The target is a tail fiber assembly protein from Herbaspirillum.

Target sequence: MQTFAIIEKDMVVNIVLSDDTEQLARGLAQGQRAEGLPTDSSVAIGDRYAKGKFISCDRSPAPLALDMEQVLARNKVTYTGLMTIAGMAIEPLKDAAELGQATAEELSALAAWRQYRIDLSRVNLSADPVEWPAEPSATP

Starting nanobody, numbered sequentially along the chain: QVQLVESGGGLVQVGGSLRLSCVVSGSISRIIETGWYRQAPGKRREMVADITILGITFYAGSVKGRFTISRDNAKKTSYLQMNNVKPEDTGVYYCRLVGNHEYWGQGTQVTVSS

Folding the sequences together gives this model.
Amino acid sequence: MQTFAIIEKDMVVNIVLSDDTEQLARGLAQGQRAEGLPTDSSVAIGDRYAKGKFISCDRSPAPLALDMEQVLARNKVTYTGLMTIAGMAIEPLKDAAELGQATAEELSALAAWRQYRIDLSRVNLSADPVEWPAEPSATP
Amino acid sequence: QVQLVESGGGLVQVGGSLRLSCVVSGSISRIIETGWYRQAPGKRREMVADITILGITFYAGSVKGRFTISRDNAKKTSYLQMNNVKPEDTGVYYCRLVGNHEYWGQGTQVTVSS
Repeated sequence: MQTFAIIEKDMVVNIVLSDDTEQLARGLAQGQRAEGLPTDSSVAIGDRYAKGKFISCDRSPAPLALDMEQVLARNKVTYTGLMTIAGMAIEPLKDAAELGQATAEELSALAAWRQYRIDLSRVNLSADPVEWPAEPSATP
Repeated sequence: QVQLVESGGGLVQVGGSLRLSCVVSGSISRIIETGWYRQAPGKRREMVADITILGITFYAGSVKGRFTISRDNAKKTSYLQMNNVKPEDTGVYYCRLVGNHEYWGQGTQVTVSS
């Protein structure tokens, strides 16, 4: 499998995967051409192709059409899921700590999960993407 | 390093079906959200479908009932099944993955012809 840029009028109009260059060539519309890309290429649709070189377009964050009601709804569902997971991880560790039965590893995990839950409570749910805190390691 | 690669785009007739795939390569911790976005010519990129960590799905109103997002966590692959496609579905489709970081694929073109 190799990645190809599909080019029309000096513009990258598609990025495709193919392992059959003859099939790819047969699928091109009139005026299109394919150029192979390295596996780590940053070439994207909207870039220009001129004189054998790809020229990046500005892909700064602005092009999303934000439906803020939908963004907030999705983020609230995700938030609730993450808070539930954190609570389920915390409660047995908290019980062990309160009963004096927690191992050192369990105490360390409890502190990490509590910090994670605090960080979750402070995220901006109106952002896209939300900056979700990193989950603690699942095991010590 | 993490890479997202979309596949399955191409030309499809009105009323037809197409299945897009997005394969994640590299090491990633926990996938919080997986989504598909599209950008039509001259328009901004918009959300088409999203699936959250607990498996709850969200769809743009324009695709609800026609498109289905799914994922196979074992294969690190996301799918967008596009049924009964319409001309307004034409655009570049990007997969998006949110974990500890946000990741985007480079896009795959879908063109709906009459």

All structures and binding effects described here were computed, and none was measured.

## Variant 1: Y59H

Y59H, in the nanobody's CDR2, was predicted to leave binding essentially unchanged. Y59 had made a backbone hydrogen bond to the target's Q70, whereas histidine only grazed that residue, suggesting that little depended on this contact. The starting design remained the incumbent, the best design so far.

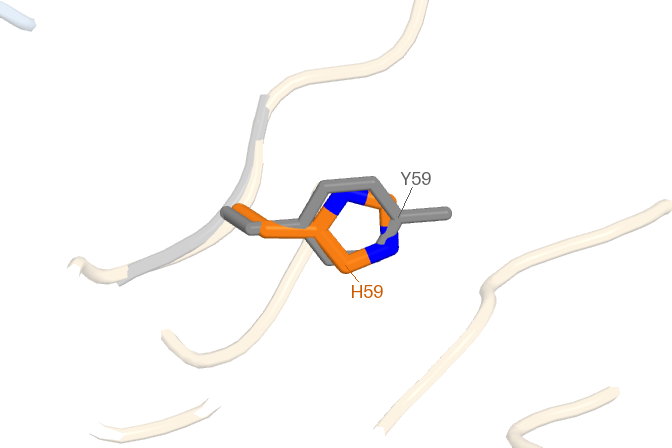
Y59H with the old binder overlaid on the new pose and no target residue close enough to draw; close-ups show old side chains in gray, new ones in orange and target residues in blue. Each close-up shows one of several predicted models, with close polar atoms joined by dashes; a bond that most other predictions lack is treated as absent in the text.

## Variant 2: D50G

The CDR2 substitution D50G was predicted to weaken binding greatly and was dropped. D50 had rested against R74 on a target helix, and with glycine no reliable binding pose emerged. Removing a negative side chain beside that positive arginine plausibly cost both fit and charge complementarity.

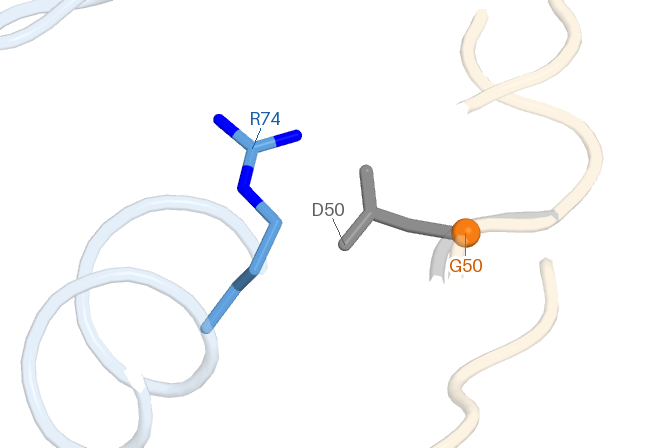
D50G overlaid on the earlier pose, beside target R74.

## Variant 3: I56A

I56A, also in CDR2, was predicted to boost binding and became the incumbent. Isoleucine had leaned on the target's V77, which alanine hardly reached. Reduced contact does not itself explain a gain, though a smaller side chain may have let the loop settle more comfortably against the helix.

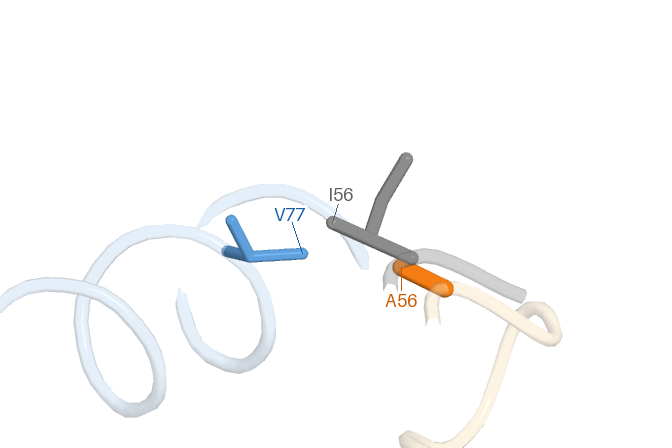
I56A next to target V77.

## Variant 4: F58L

F58L in CDR2 was computed to be strongly unfavorable. The phenylalanine had covered the target's A73, R74 and V77, and the leucine variant could not be docked with confidence. A flat aromatic ring probably suited this patch better than a smaller, branched side chain, so F58 stayed.

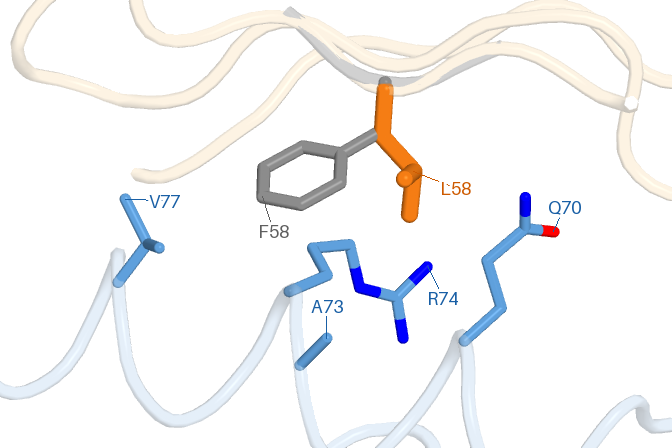
F58L overlaid on the earlier pose, with target Q70, A73, R74 and V77.

## Variant 5: T52I and R96H

Together, T52I in CDR2 and R96H in CDR3 were predicted to diminish binding sharply, and neither was kept. Isoleucine pressed against the target's V77 and T78, which threonine had only skimmed, but histidine gave up R96's salt bridge to target D128. The binder's R30 reached target I85, while its E33 lost packing against R74 and its hydrogen bond to T78. Either crowding at the helix or the missing charge pair could have been responsible.

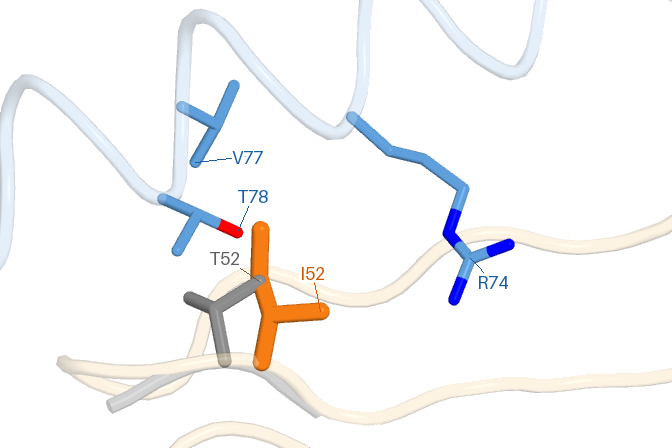
T52I among target R74, V77 and T78.

## Variant 6: D50G and N100I

Pairing D50G with N100I in CDR3 was predicted to weaken binding severely, leaving the incumbent in place. No credible pose was found. In the incumbent, D50 formed a salt bridge with target R74, while N100 had no consistent partner. Since D50G had been damaging alone, it probably sufficed to explain the result.

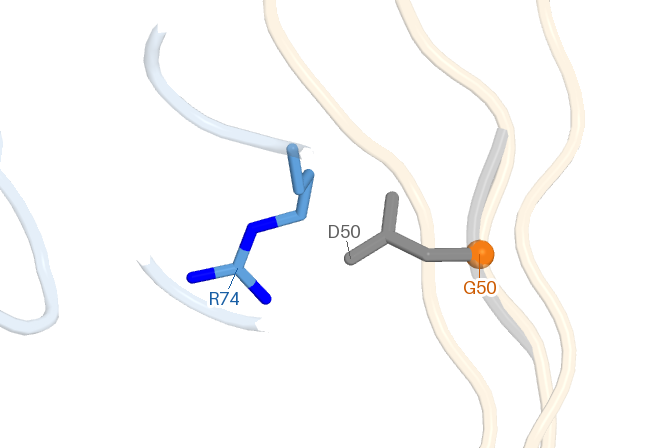
D50G overlaid on the earlier pose, near target R74.

## Variant 7: I53V

Binding was predicted to strengthen with the CDR2 substitution I53V, which joined I56A in the incumbent. Valine, one carbon smaller, kept contact with the target's G81 and L82 but relinquished I85, which the binder's R30 now touched. The shorter side chain may have fitted the helix better while leaving room for that arginine.

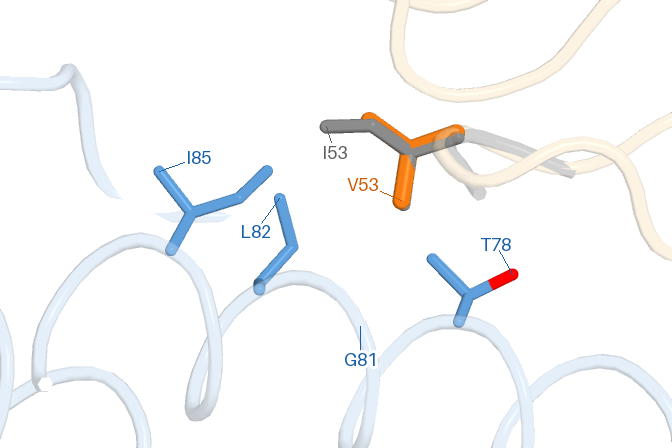
I53V with target T78, G81, L82 and I85, the old binder overlaid on the new pose.

## Variant 8: V53I and A56T

V53I combined with A56T was computed to be unfavorable and was discarded. Isoleucine touched the target's L82 but not G81, and threonine restored contact with V77. The binder's R30 lost target I85, although framework Q39 picked up target A62. The two effects could not be separated, but the result agreed with the earlier preference for smaller side chains at both positions.

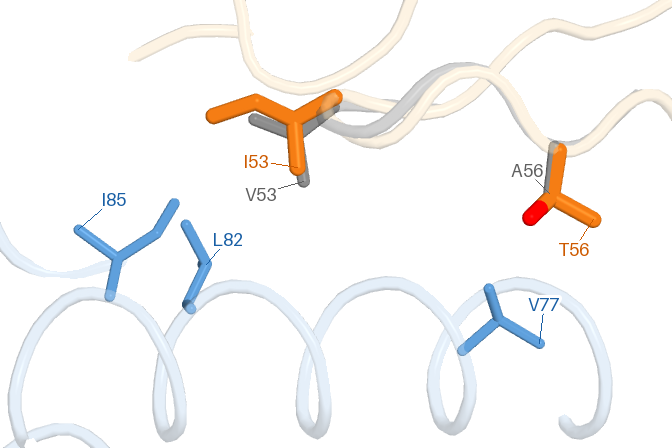
V53I and A56T with target V77, L82 and I85, the old binder overlaid on the new pose.

## Variant 9: I32V and T52V

I32V in CDR1 and T52V in CDR2 were jointly predicted to boost binding, and both entered the incumbent. V32 retained the target's L82 and W132 and added T78. V52 settled against target R74, while the binder's F58 lost A73. Valine resembles threonine in shape but has a methyl in place of the hydroxyl, which may have suited the arginine's hydrocarbon stem. Neither substitution could be credited alone.

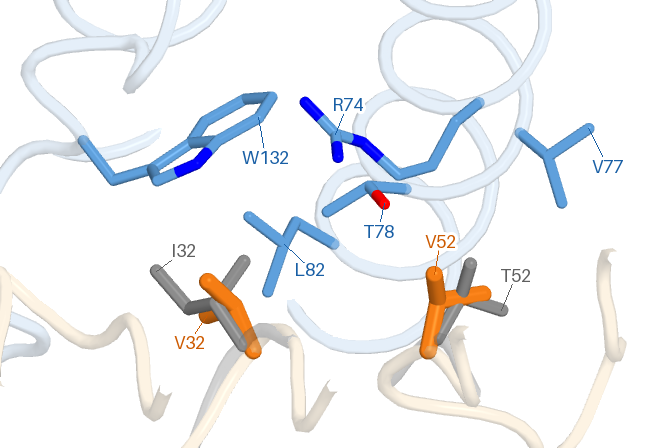
I32V and T52V with target R74, V77, T78, L82 and W132, the old binder overlaid on the new pose.

## Variant 10: R96N

On its own, R96N was predicted to diminish binding, so arginine was retained. Neutral asparagine found no lasting partner, the pose shifted, and the binder's V98 left target P129. R96 had sat near the target's similarly charged R74, but its salt bridge to D128 apparently outweighed any repulsion.

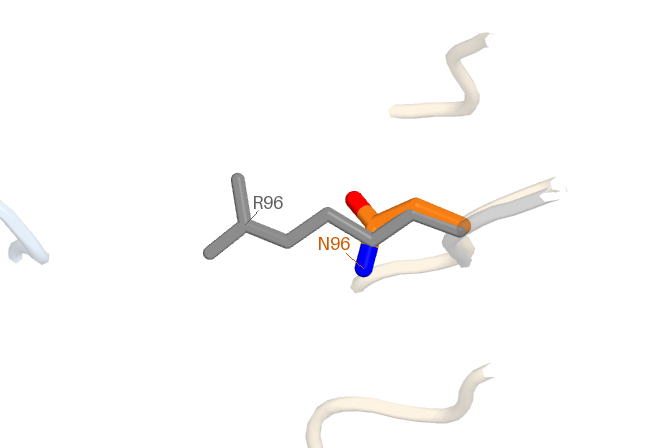
R96N with the old binder overlaid on the new pose and no target residue close enough to draw.

## Variant 11: V32M and F58D

The pair V32M and F58D was computed to be highly unfavorable and was rejected. With no dependable pose, only the old contacts offered clues. V32 had nestled among the target's T78, L82 and W132, where methionine may have been too long. F58 had covered target R74 and V77, and aspartate, although opposite in charge to the arginine, could not supply the ring's nonpolar surface.

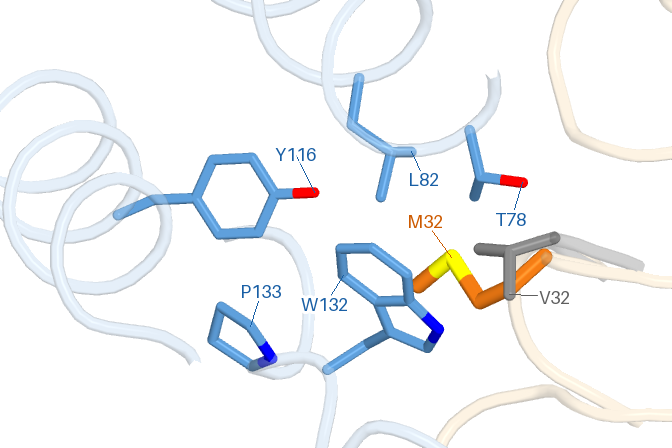
V32M overlaid on the earlier pose, with target T78, L82, Y116, W132 and P133.

## Variant 12: E33D and L54H

A large loss of binding was predicted for E33D in CDR1 with L54H in CDR2, and the incumbent stood. Aspartate preserved the salt bridge to target R74 and the hydrogen bond to T78, but no longer packed against the arginine. Histidine kept target G81 and traded I85 for V77. Because the polar links survived, poorer nonpolar packing at either position was a plausible cause.

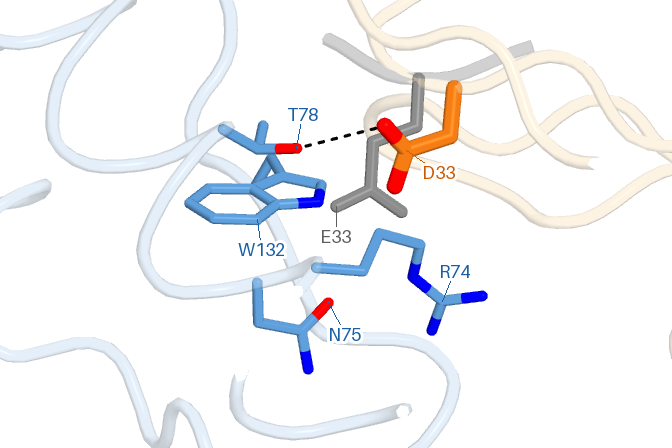
E33D with target R74, N75, T78 and W132.

## Variant 13: V52H

V52H was predicted to weaken binding substantially and was not adopted. Histidine kept the target's R74, reached V77 and hydrogen-bonded to T78. Elsewhere, however, the binder's R45 lost its backbone hydrogen bond to target P63, M47 lost Q70, and D50 stopped packing against R74. The bulky ring seemed to gain local contacts by disturbing the wider interface.

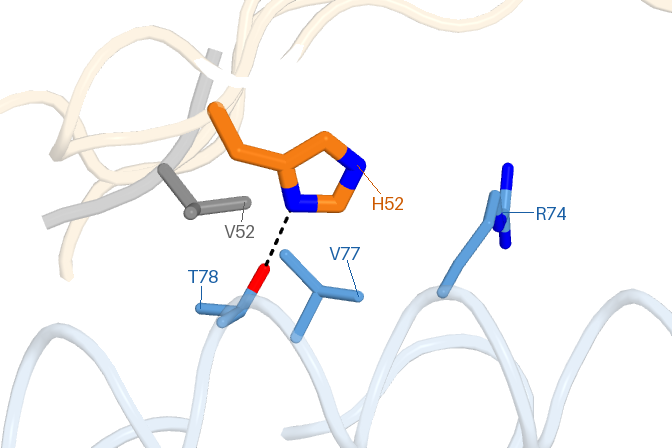
V52H beside target R74, V77 and T78.

## Variant 14: R30E and R96L

R30E in CDR1, made with R96L, was predicted to diminish binding drastically, and both were set aside. The variant yielded no trustworthy pose. The two arginines had formed salt bridges with the target's E135 and D128, respectively, and R30 had also touched I85. Leucine could not pair with a charge, and glutamate would probably have repelled E135.

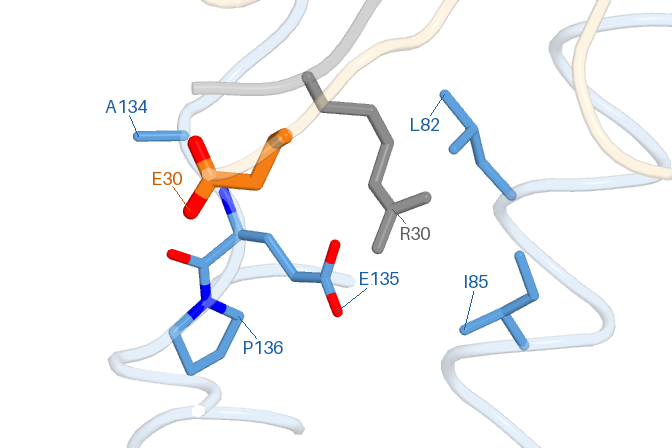
R30E with target L82, I85, A134, E135 and P136.

## Variant 15: E33L and G99T

E33L together with G99T in CDR3 was computed to be favorable, giving a new incumbent. Leucine still lay against target R74 but surrendered the salt bridge and the hydrogen bond to T78, and the binder's V32 also lost T78. T99, like glycine, only brushed target W132. The contacts did not readily explain the gain. Leucine may have avoided the cost of burying a charge, or threonine may have stiffened CDR3.

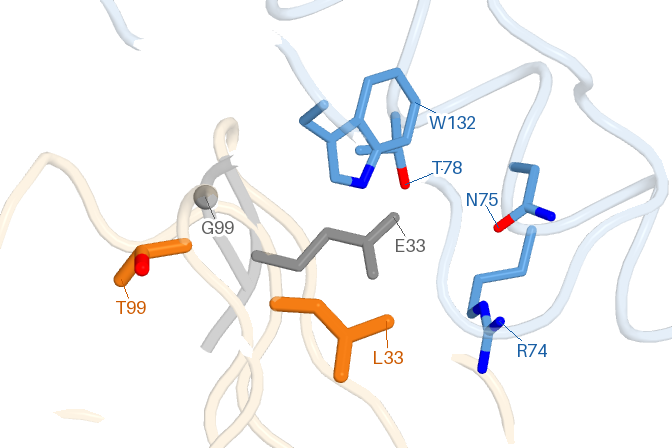
E33L and G99T with target R74, N75, T78 and W132.

## Variant 16: R96A and N100R

R96A and N100R, both in CDR3, were predicted to weaken binding markedly and were not carried forward. Alanine lost the salt bridge to target D128, and R100 merely kept asparagine's contact with A134. The pose shifted, giving the binder new contacts with target M1, N14 and A73, but framework Y37 lost its hydrogen bond to R74 and R44 left A65. An arginine elsewhere in the loop apparently could not replace R96.

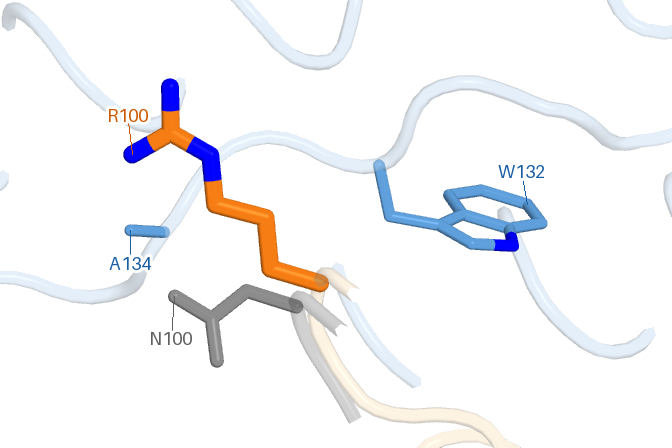
N100R with target W132 and A134, the old binder overlaid on the new pose.

## Variant 17: F58L

Tried on the current incumbent, F58L was predicted to diminish binding, though less severely than before. This time a pose was obtained, in which leucine held the target's R74 but not V77. Phenylalanine was kept, its advantage probably lying in spanning both.

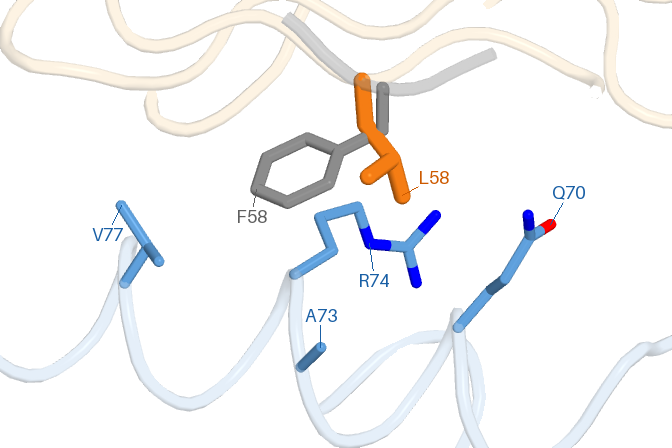
F58L with target Q70, A73, R74 and V77.

## Variant 18: L33R and V53L

L33R with V53L was computed to be very unfavorable and was dropped. R33 formed a salt bridge with target D128 but brought a positive charge close to R74, while L53 added I85 to the contacts with G81 and L82. The pose shifted, and despite some new helix contacts, the binder's Y37 and V52 lost their interactions with R74, and L54 lost I85. Charge repulsion, extra bulk or both may have displaced the nanobody.

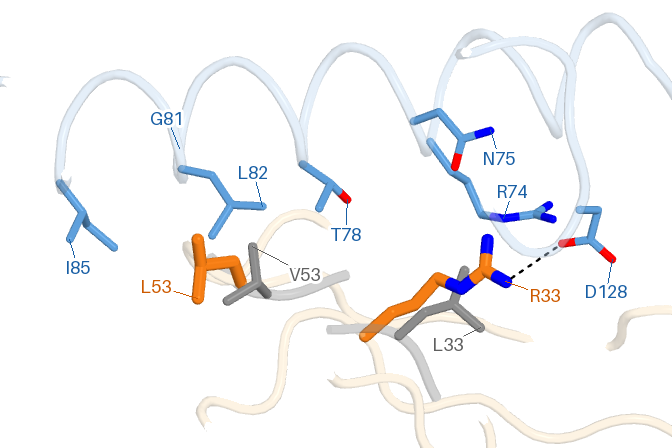
L33R and V53L with target R74, N75, T78, G81, L82, I85 and D128.

## What the predictions favor

The best design was variant 15, carrying I32V, E33L, T52V, I53V, I56A and G99T. It had a confidently modelled interface and was predicted to bind far more strongly than the starting nanobody.

Final sequence: QVQLVESGGGLVQVGGSLRLSCVVSGSISRIVLTGWYRQAPGKRREMVADIVVLGATFYAGSVKGRFTISRDNAKKTSYLQMNNVKPEDTGVYYCRLVTNHEYWGQGTQVTVSS

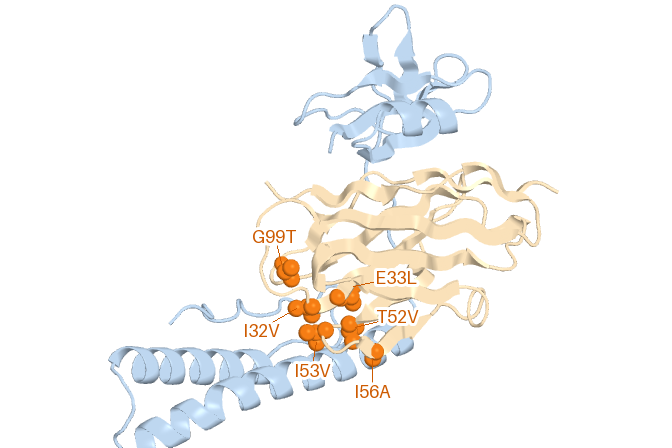
The final complex, with the target in pale blue, the binder in pale orange and side chains that differ from the start as orange spheres.

The predictions favored a binder built around the target's R74 and the helix that carries it. The binder's D50 supplied a countercharge and Y37 a hydrogen bond, while L33, V52 and an aromatic F58 provided nonpolar packing. Along that helix, compact side chains fared best: valine at 32, 52 and 53 and alanine at 56, although the valines at 32 and 52 were only introduced together. The binder's L54 covered target G81 and I85.

On the target's acidic loop residues, the predictions favored keeping the binder's R96 opposite D128 and R30 opposite E135. Framework R44, R45, Y37 and W104 held the target loop around L64, but were never substituted.

The changes to avoid were removing D50 or R96, replacing the ring at 58, and adding bulk at 52, 53 or 56. Paired substitutions also cautioned against a negative charge at 30 or a positive one at 33. Extra local contacts repeatedly failed to improve predicted binding when the surrounding interface lost its fit.